The target is an EthD family reductase from Pseudomonadota.

Target sequence: MIKLIVAIHRRPDMSPEAFHTHWRTQHAALVKNNPATQKYVRKYVQCHTTAESYAQGEAAFDGTAELWFDSAADRDAFFSDPDYLTHIQPDESRFADMTRTVFFVTEEEAVFECAVV

Starting binder: SPSNLASEEQIEKIIKQLREFFDKNGQEGLDHIKMLARIHKQDSDAMAEALEKLIKELEEELAAQ

This is the structural model for those sequences.
């Protein structure tokens, strides 16, 4: 299993509030409901930069999209799938500055997990 | 481990799908292909080479417009 981290900058003409709202609602629904996502993506998590981080001047990015795949082949099949390209890809430029967005290919090492209720 | 990388047949299918996407979307399609190429540079694989070749071809087509 592999993990892709996408560190996202918002469009320069978009407020943080508008960015986080669109990403959390409209874009999230497009990803969740897409047949390509159901076929290839094992887990999808959005990490949203907090209002306090913005207030403190500590926001390095506006957030991250984290995607898990069973293989690199499945990741590549996802980002080239006609359903992704038709429905998810066009929405990306509506909220993200794709020229500044950074992609980070990773392998996770689970070092510790606390089972606290 | 680079196990489960795309096969030659899968690479050809993906390149065709991305070319068709470029034909419909122009520069936005090329920008997406460049994003994939940046991911594959971290893998250093046959897909990275195929994407770099495609990008060069598409840039030449745009410059000729």
């Amino acid at each position: 299993m592999i993990k892709l981290i996408v560190a996202i900058h918002r469009r320069p003409d978009m407020s943080p509030e508008a960015f986080h709202t669109h990403w959390r609602t409209q874009h999230a629904a497009l990803v969740k409901n897409n047949p390509a996502t159901q076929k290839y993506v094992r887990k999808y998590v959005q990490c949203h930069t907090t209002a306090e981080s913005y207030a403190q001047g500590e926001a390095a990015f506006d957030g991250t999209a984290e995607l898990w795949f069973d293989s690199a082949a499945d990741r590549d099949a996802f980002f080239s799938d006609p359903d992704y390209l038709t429905h998810i890809q066009p929405d990306e430029s509506r909220f993200a500055d794709m020229t500044r967005t950074v992609f980070f290919v990773t392998e996770e090492e689970a070092v510790f997990e606390c089972a606290v209720v | 481990s680079p196990s489960n990388l795309a096969s030659e047949e899968q690479i050809e299918k993906i390149i065709k799908q991305l070319r068709e996407f470029f034909d419909k979307n122009g520069q936005e399609g090329l920008d997406h292909i460049k994003m994939l190429a940046r991911i594959h540079k971290q893998d250093s694989d046959a897909m990275a080479e195929a994407l770099e070749k495609l990008i060069k071809e598409l840039e030449e087509e745009l410059a000729a417009q």

All structures and outcomes here are computed predictions, not measurements.

## Variant 1: A6R

With A6R, predicted binding to the target drops. Ala6, in the binder's opening loop, rests against target Ala73, whereas the arginine variant cannot be placed with confidence. A long, charged side chain may not fit where a methyl group sits. The starting design remains the baseline, the best design so far.

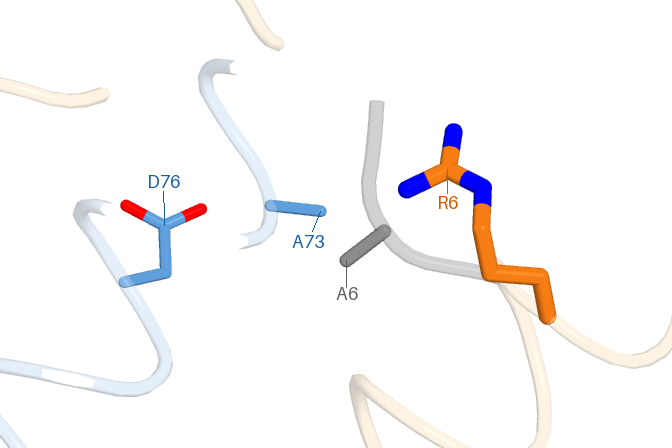
A6R overlaid on the baseline pose near target Ala73 and Asp76, with the old side chain gray, the new one orange and target residues blue. Each close-up shows one of several predicted models, with close polar atoms joined by dashes; the text counts only contacts that most of the models share.

## Variant 2: A48H

With A48H present, the binder's hold is expected to stay about the same. Neither alanine nor histidine makes a lasting target contact from this site in helix 3, which probably explains the tolerance. The swap is not kept.

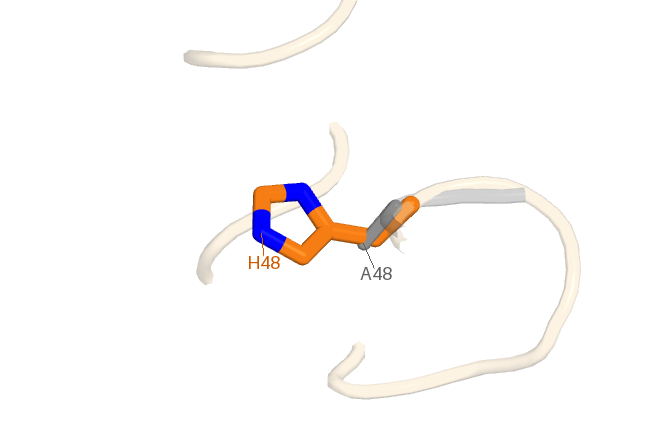
A48H, with no target residue close enough to draw.

## Variant 3: I15V and I39N

The change is I15V plus I39N, and the modelled hold is tighter. Binder position 15 has no steady contact before or after. In helix 2, Ile39 lies against target Leu4, Arg75 and Phe103, while Asn39 keeps close contact only with Phe103. Elsewhere, binder Gln17 gains packing against target Ser80, but binder His32 and Gln42 lose theirs against target Leu85 and Val105, respectively. These contacts do not explain the gain, and neither swap can be credited alone. Both enter the baseline.

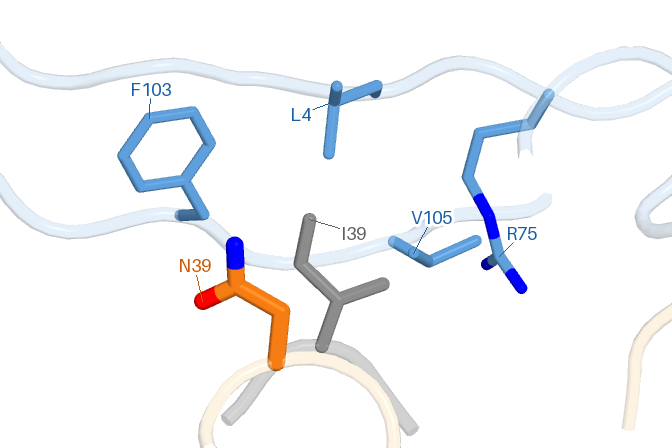
I39N near target Leu4, Arg75, Phe103 and Val105.

## Variant 4: L36R

There is reason to expect that L36R makes binding much weaker. Leu36 in binder helix 2 sits against target Phe79, and with arginine no reliable bound arrangement emerges. Leucine suits an aromatic neighbor, while burying a charge there is probably costly. The baseline keeps Leu36.

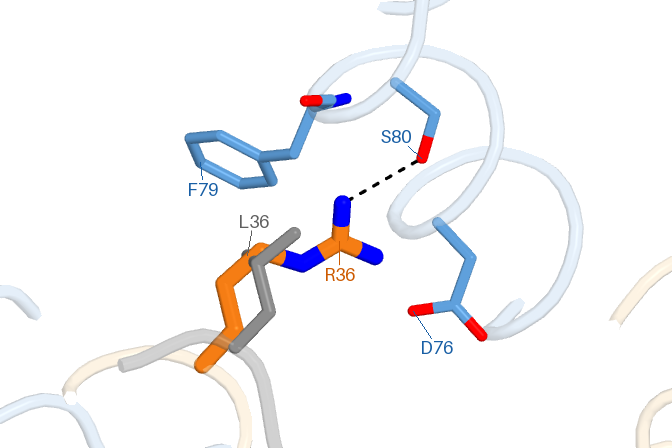
L36R near target Asp76, Phe79 and Ser80.

## Variant 5: L5K and I14V

For L5K with I14V, the model gives impaired binding. Binder Leu5 grazes target Ala72 and Ala73, but Lys5 has no steady partner. Ile14 in helix 1 spans target Asp76, Ala77 and Ser80, while the shorter valine reaches only Ser80. Binder Asn4 and Gln42 also lose hydrogen bonds to the target's backbone. Reduced packing is a plausible cause, though either swap could be responsible. Neither is kept.

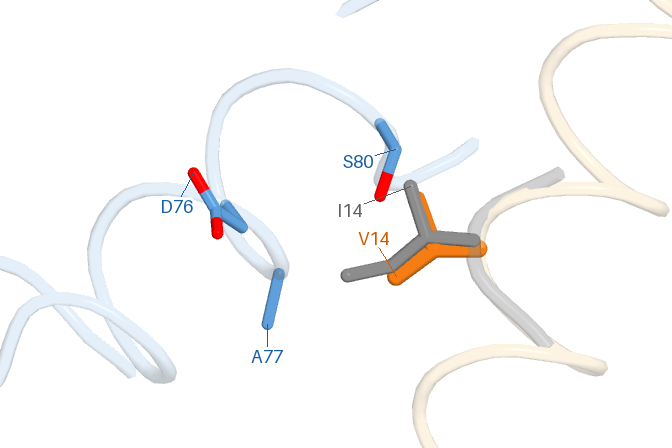
I14V near target Asp76, Ala77 and Ser80.

## Variant 6: S3L and H40A

When S3L and H40A are tried together, predicted binding drops sharply. Binder Ser3 has no regular contact, but His40 in helix 2 hydrogen-bonds to target Arg75 and Asp76 and leans on the latter. The variant's placement is uncertain. Alanine may leave too little side chain at position 40, but an effect of Leu3 cannot be excluded. The baseline stands.

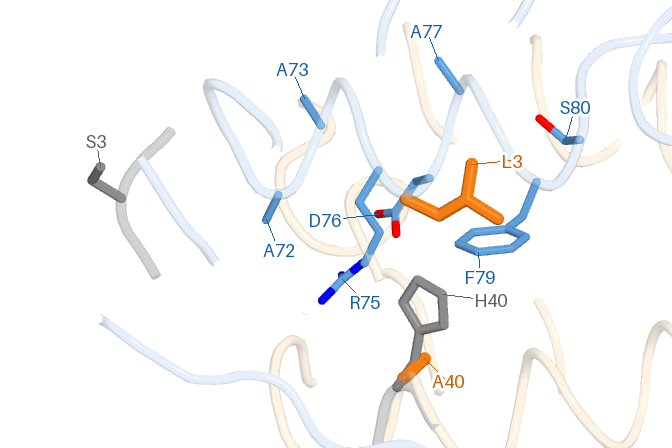
H40A and S3L overlaid on the baseline pose, with target residues including Ala73, Arg75 and Asp76.

## Variant 7: Q17W and M35F

With Q17W and M35F present, the hold is predicted to loosen greatly. Binder Gln17 touches and hydrogen-bonds to target Ser80, and binder Met35 lies against target Phe103. With both flexible side chains replaced by bulky rings, the model finds no convincing complex. Crowding at either site could be the reason, and neither swap is carried forward.

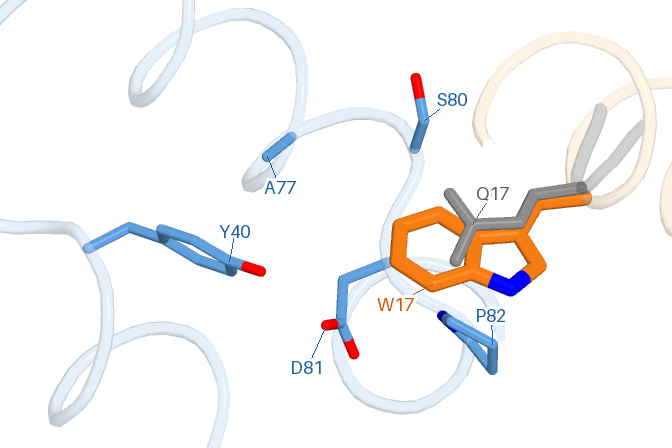
Q17W with target residues including Ala77, Ser80, Asp81 and Pro82.

## Variant 8: Q10I and I14N

The change is Q10I plus I14N, and the computed hold is looser. Binder position 10 gives up its faint contact with target Ala73. Asn14 retains target Ser80 but loses Asp76 and Ala77, as valine did. Binder Asn4 and Ala6 also lose contacts with target Ala73, and binder Gln17 loses its hydrogen bond to target Ser80. The repeated pattern suggests that Ile14 helps seat this region, although no variant changes it alone. The baseline is unchanged.

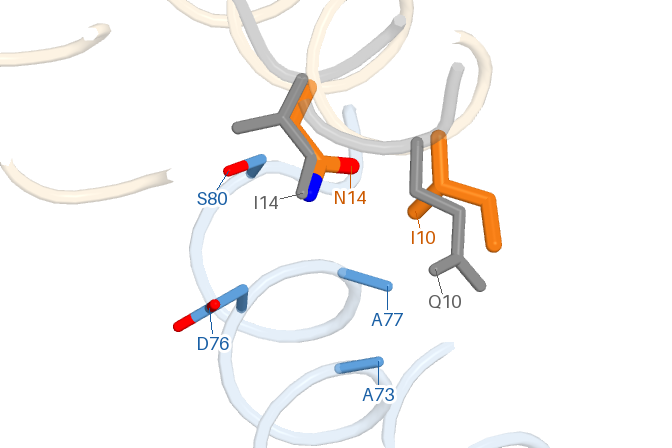
I14N and Q10I near target Ala73, Asp76, Ala77 and Ser80.

## Variant 9: L5I

L5I can be expected to weaken binding. Binder Leu5 brushes target Ala72 and Ala73, while isoleucine brushes only Ala73, and binder His32 regains contact with target Leu85. Such small shifts do not clearly explain the loss, though branching next to the backbone may suit this loop poorly. Leu5 stays, and its sensitivity cautions against blaming variant 5 on I14V alone.

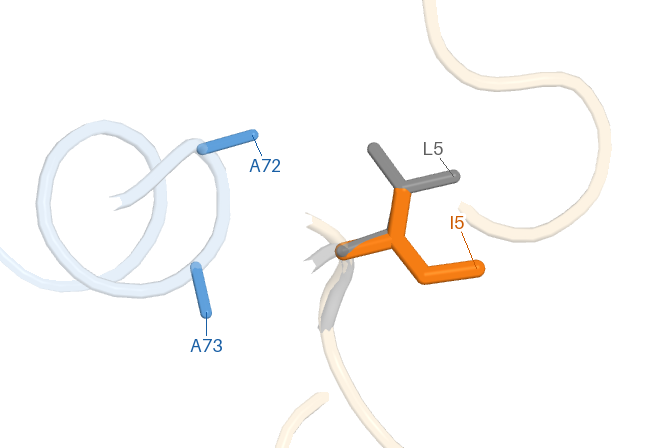
L5I near target Ala72 and Ala73.

## Variant 10: H40V

For H40V, the model gives greatly improved binding. Binder His40 hydrogen-bonds to target Arg75 and Asp76, yet valine only skims them. Binder His32 picks up target Leu85, while binder Gln17 stops packing against target Ser80. The contacts alone do not account for so large a gain. Perhaps histidine's hydrogen bonds fail to repay the cost of burying its polar ring, and valine fits more easily while offering more bulk than alanine. H40V joins the baseline.

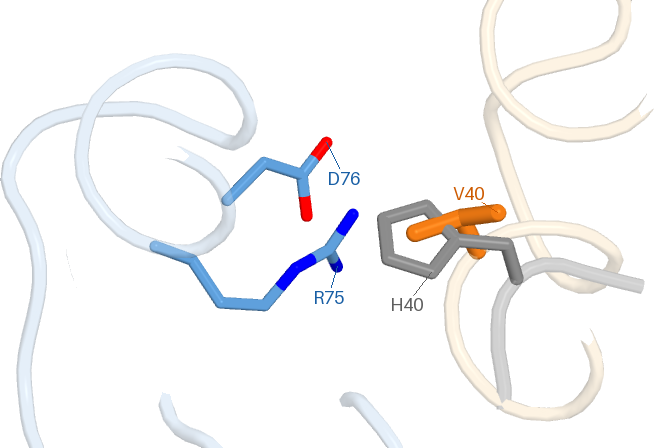
H40V near target Arg75 and Asp76.

## Variant 11: D43L

With D43L, predicted binding falls steeply. Asp43, in the loop after binder helix 2, forms a salt bridge with target Arg75. Leucine still touches that arginine but cannot balance its charge, which is the likely cause. Binder Asn4 also loses a backbone hydrogen bond to target Ala72. Asp43 is retained.

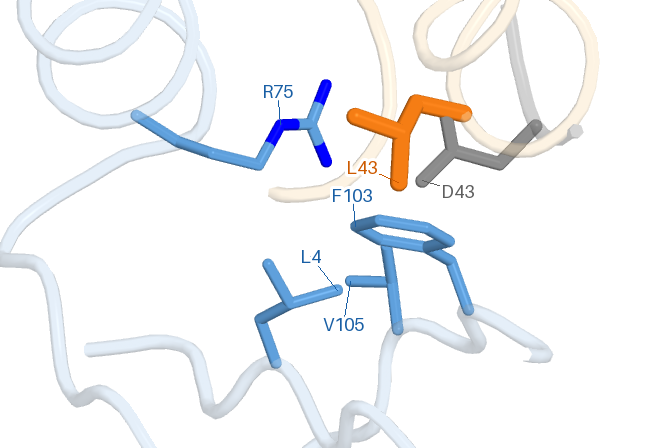
D43L near target Leu4, Arg75, Phe103 and Val105, with the baseline overlaid on the variant's pose.

## Variant 12: L18N

Once L18N is present, the modelled hold loosens markedly. Leu18 in binder helix 1 presses against target Ser80, and asparagine hydrogen-bonds to it instead. Meanwhile, binder Gln17 loses its own bond to Ser80, binder Ile14 leaves target Ala77, and binder Asn4 loses its backbone bond to target Ala72. The new hydrogen bond apparently cannot replace the nonpolar bulk that positions the helix. The baseline keeps Leu18.

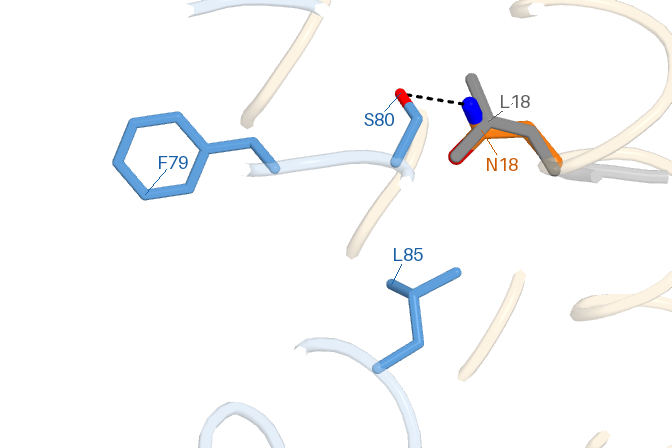
L18N near target Phe79, Ser80 and Leu85.

## Variant 13: N39M

The change is N39M, and the predicted hold is tighter. In the current baseline, Asn39 only grazes target Leu4, Arg75, Phe103 and Val105. Methionine settles against Leu4, Arg75, Phe79 and Phe103, and binder Gln42 regains packing against Val105. A long, flexible, nonpolar side chain probably fills this largely hydrophobic patch better than a short amide. N39M enters the baseline.

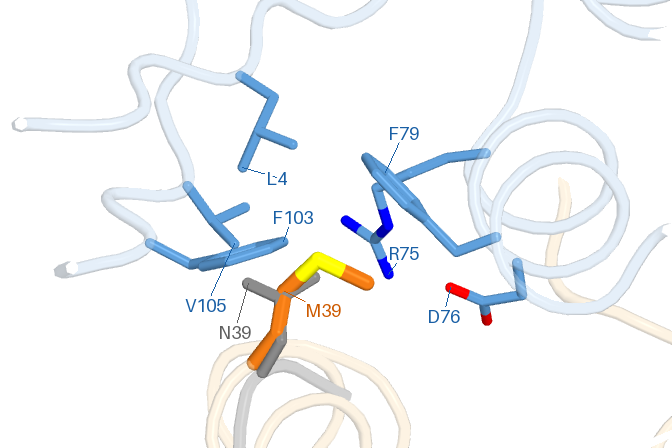
N39M with target residues including Leu4, Arg75, Phe79 and Phe103.

## Variant 14: D43E

There is reason to expect weaker binding from D43E. Glutamate preserves the salt bridge to target Arg75 but lacks aspartate's packing against target Val105, and binder Gln42 loses its hydrogen bond to that valine's backbone. Charge alone seems insufficient, as the extra methylene may shift the loop. Asp43 stays.

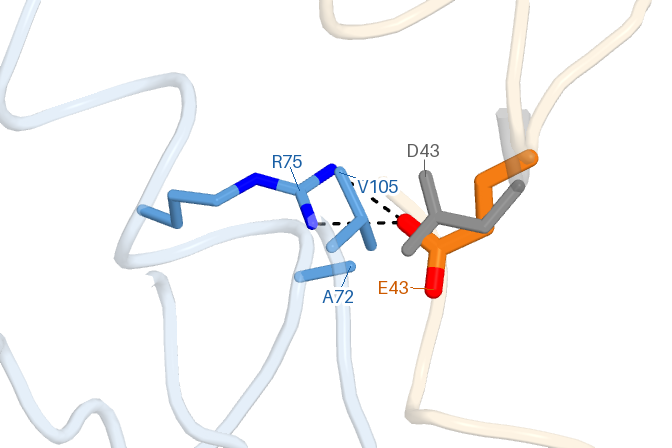
D43E near target Ala72, Arg75 and Val105.

## Variant 15: N4S

For N4S, the model gives essentially unaltered binding. Both asparagine and serine at binder position 4 form backbone-to-backbone hydrogen bonds with target Ala72 and Ala73. Those bonds do not use the side chain, which likely explains the tolerance. The baseline keeps Asn4.

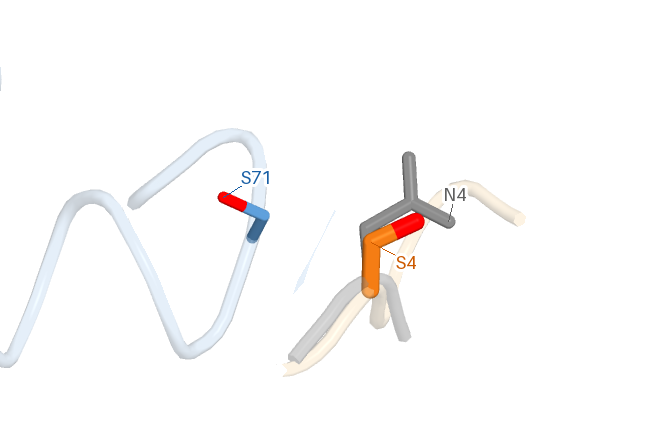
N4S near target Ser71.

## Variant 16: Q17N

When Q17N is tried, predicted binding holds about steady. Binder Gln17 hydrogen-bonds to target Ser80 and rests on target Pro82. Asparagine bonds to the backbone of Ser80 and still reaches Pro82, so the shorter amide appears to do much the same job. The swap is not carried forward.

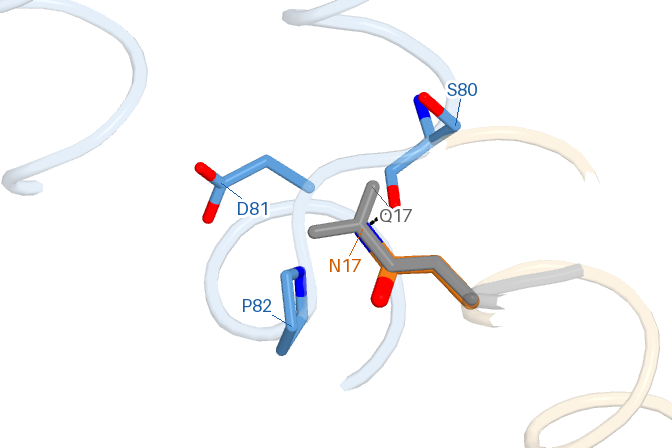
Q17N near target Ser80, Asp81 and Pro82.

## What the predictions favor

The best design overall is variant 13. It differs from the start by I15V, I39M and H40V and is predicted to bind far better.

Final binder: SPSNLASEEQIEKIVKQLREFFDKNGQEGLDHIKMLARMVKQDSDAMAEALEKLIKELEEELAAQ

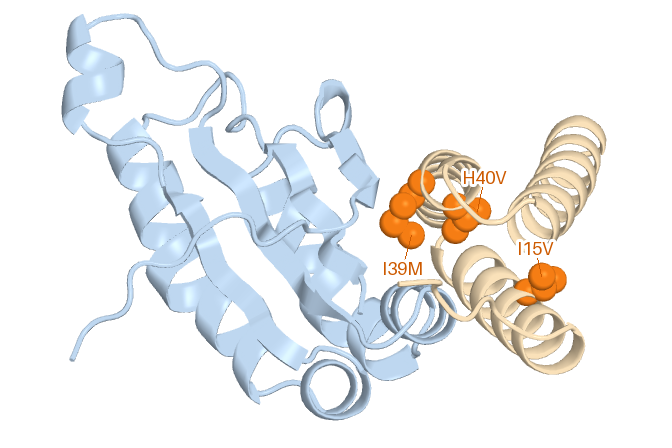
The final complex, with the target pale blue, the binder pale orange and side chains that differ from the start as orange spheres.

The predictions favor a nonpolar face on binder helix 2. Met35 meets target Met98 and Phe103, Leu36 meets Phe79, and Met39 covers Leu4, Arg75, Phe79 and Phe103. Methionine outperforms asparagine at position 39, and valine is strongly preferred to histidine at position 40 despite making little contact. Polar binder residues flank this face: His32 and Gln42 hydrogen-bond to the target's backbone, while Asp43 pairs with target Arg75, where both negative charge and short length appear to matter.

On binder helix 1, the predictions favor nonpolar Leu18 and probably Ile14 near target Ser80, with either amide at position 17. Binder Phe21 contacts target Leu85 and Gln89 but, like His32 and Gln42, is never varied. In the binder's opening loop, position 4 accepts asparagine or serine, while Leu5 and Ala6 fare better than the alternatives tried.

The swaps to avoid are arginine at binder position 6 or 36, isoleucine at 5, asparagine at 18, and leucine or glutamate at 43. Aromatic rings at 17 and 35, alanine at 40, and valine or asparagine at 14 are also suspect, though each is tested only alongside another swap.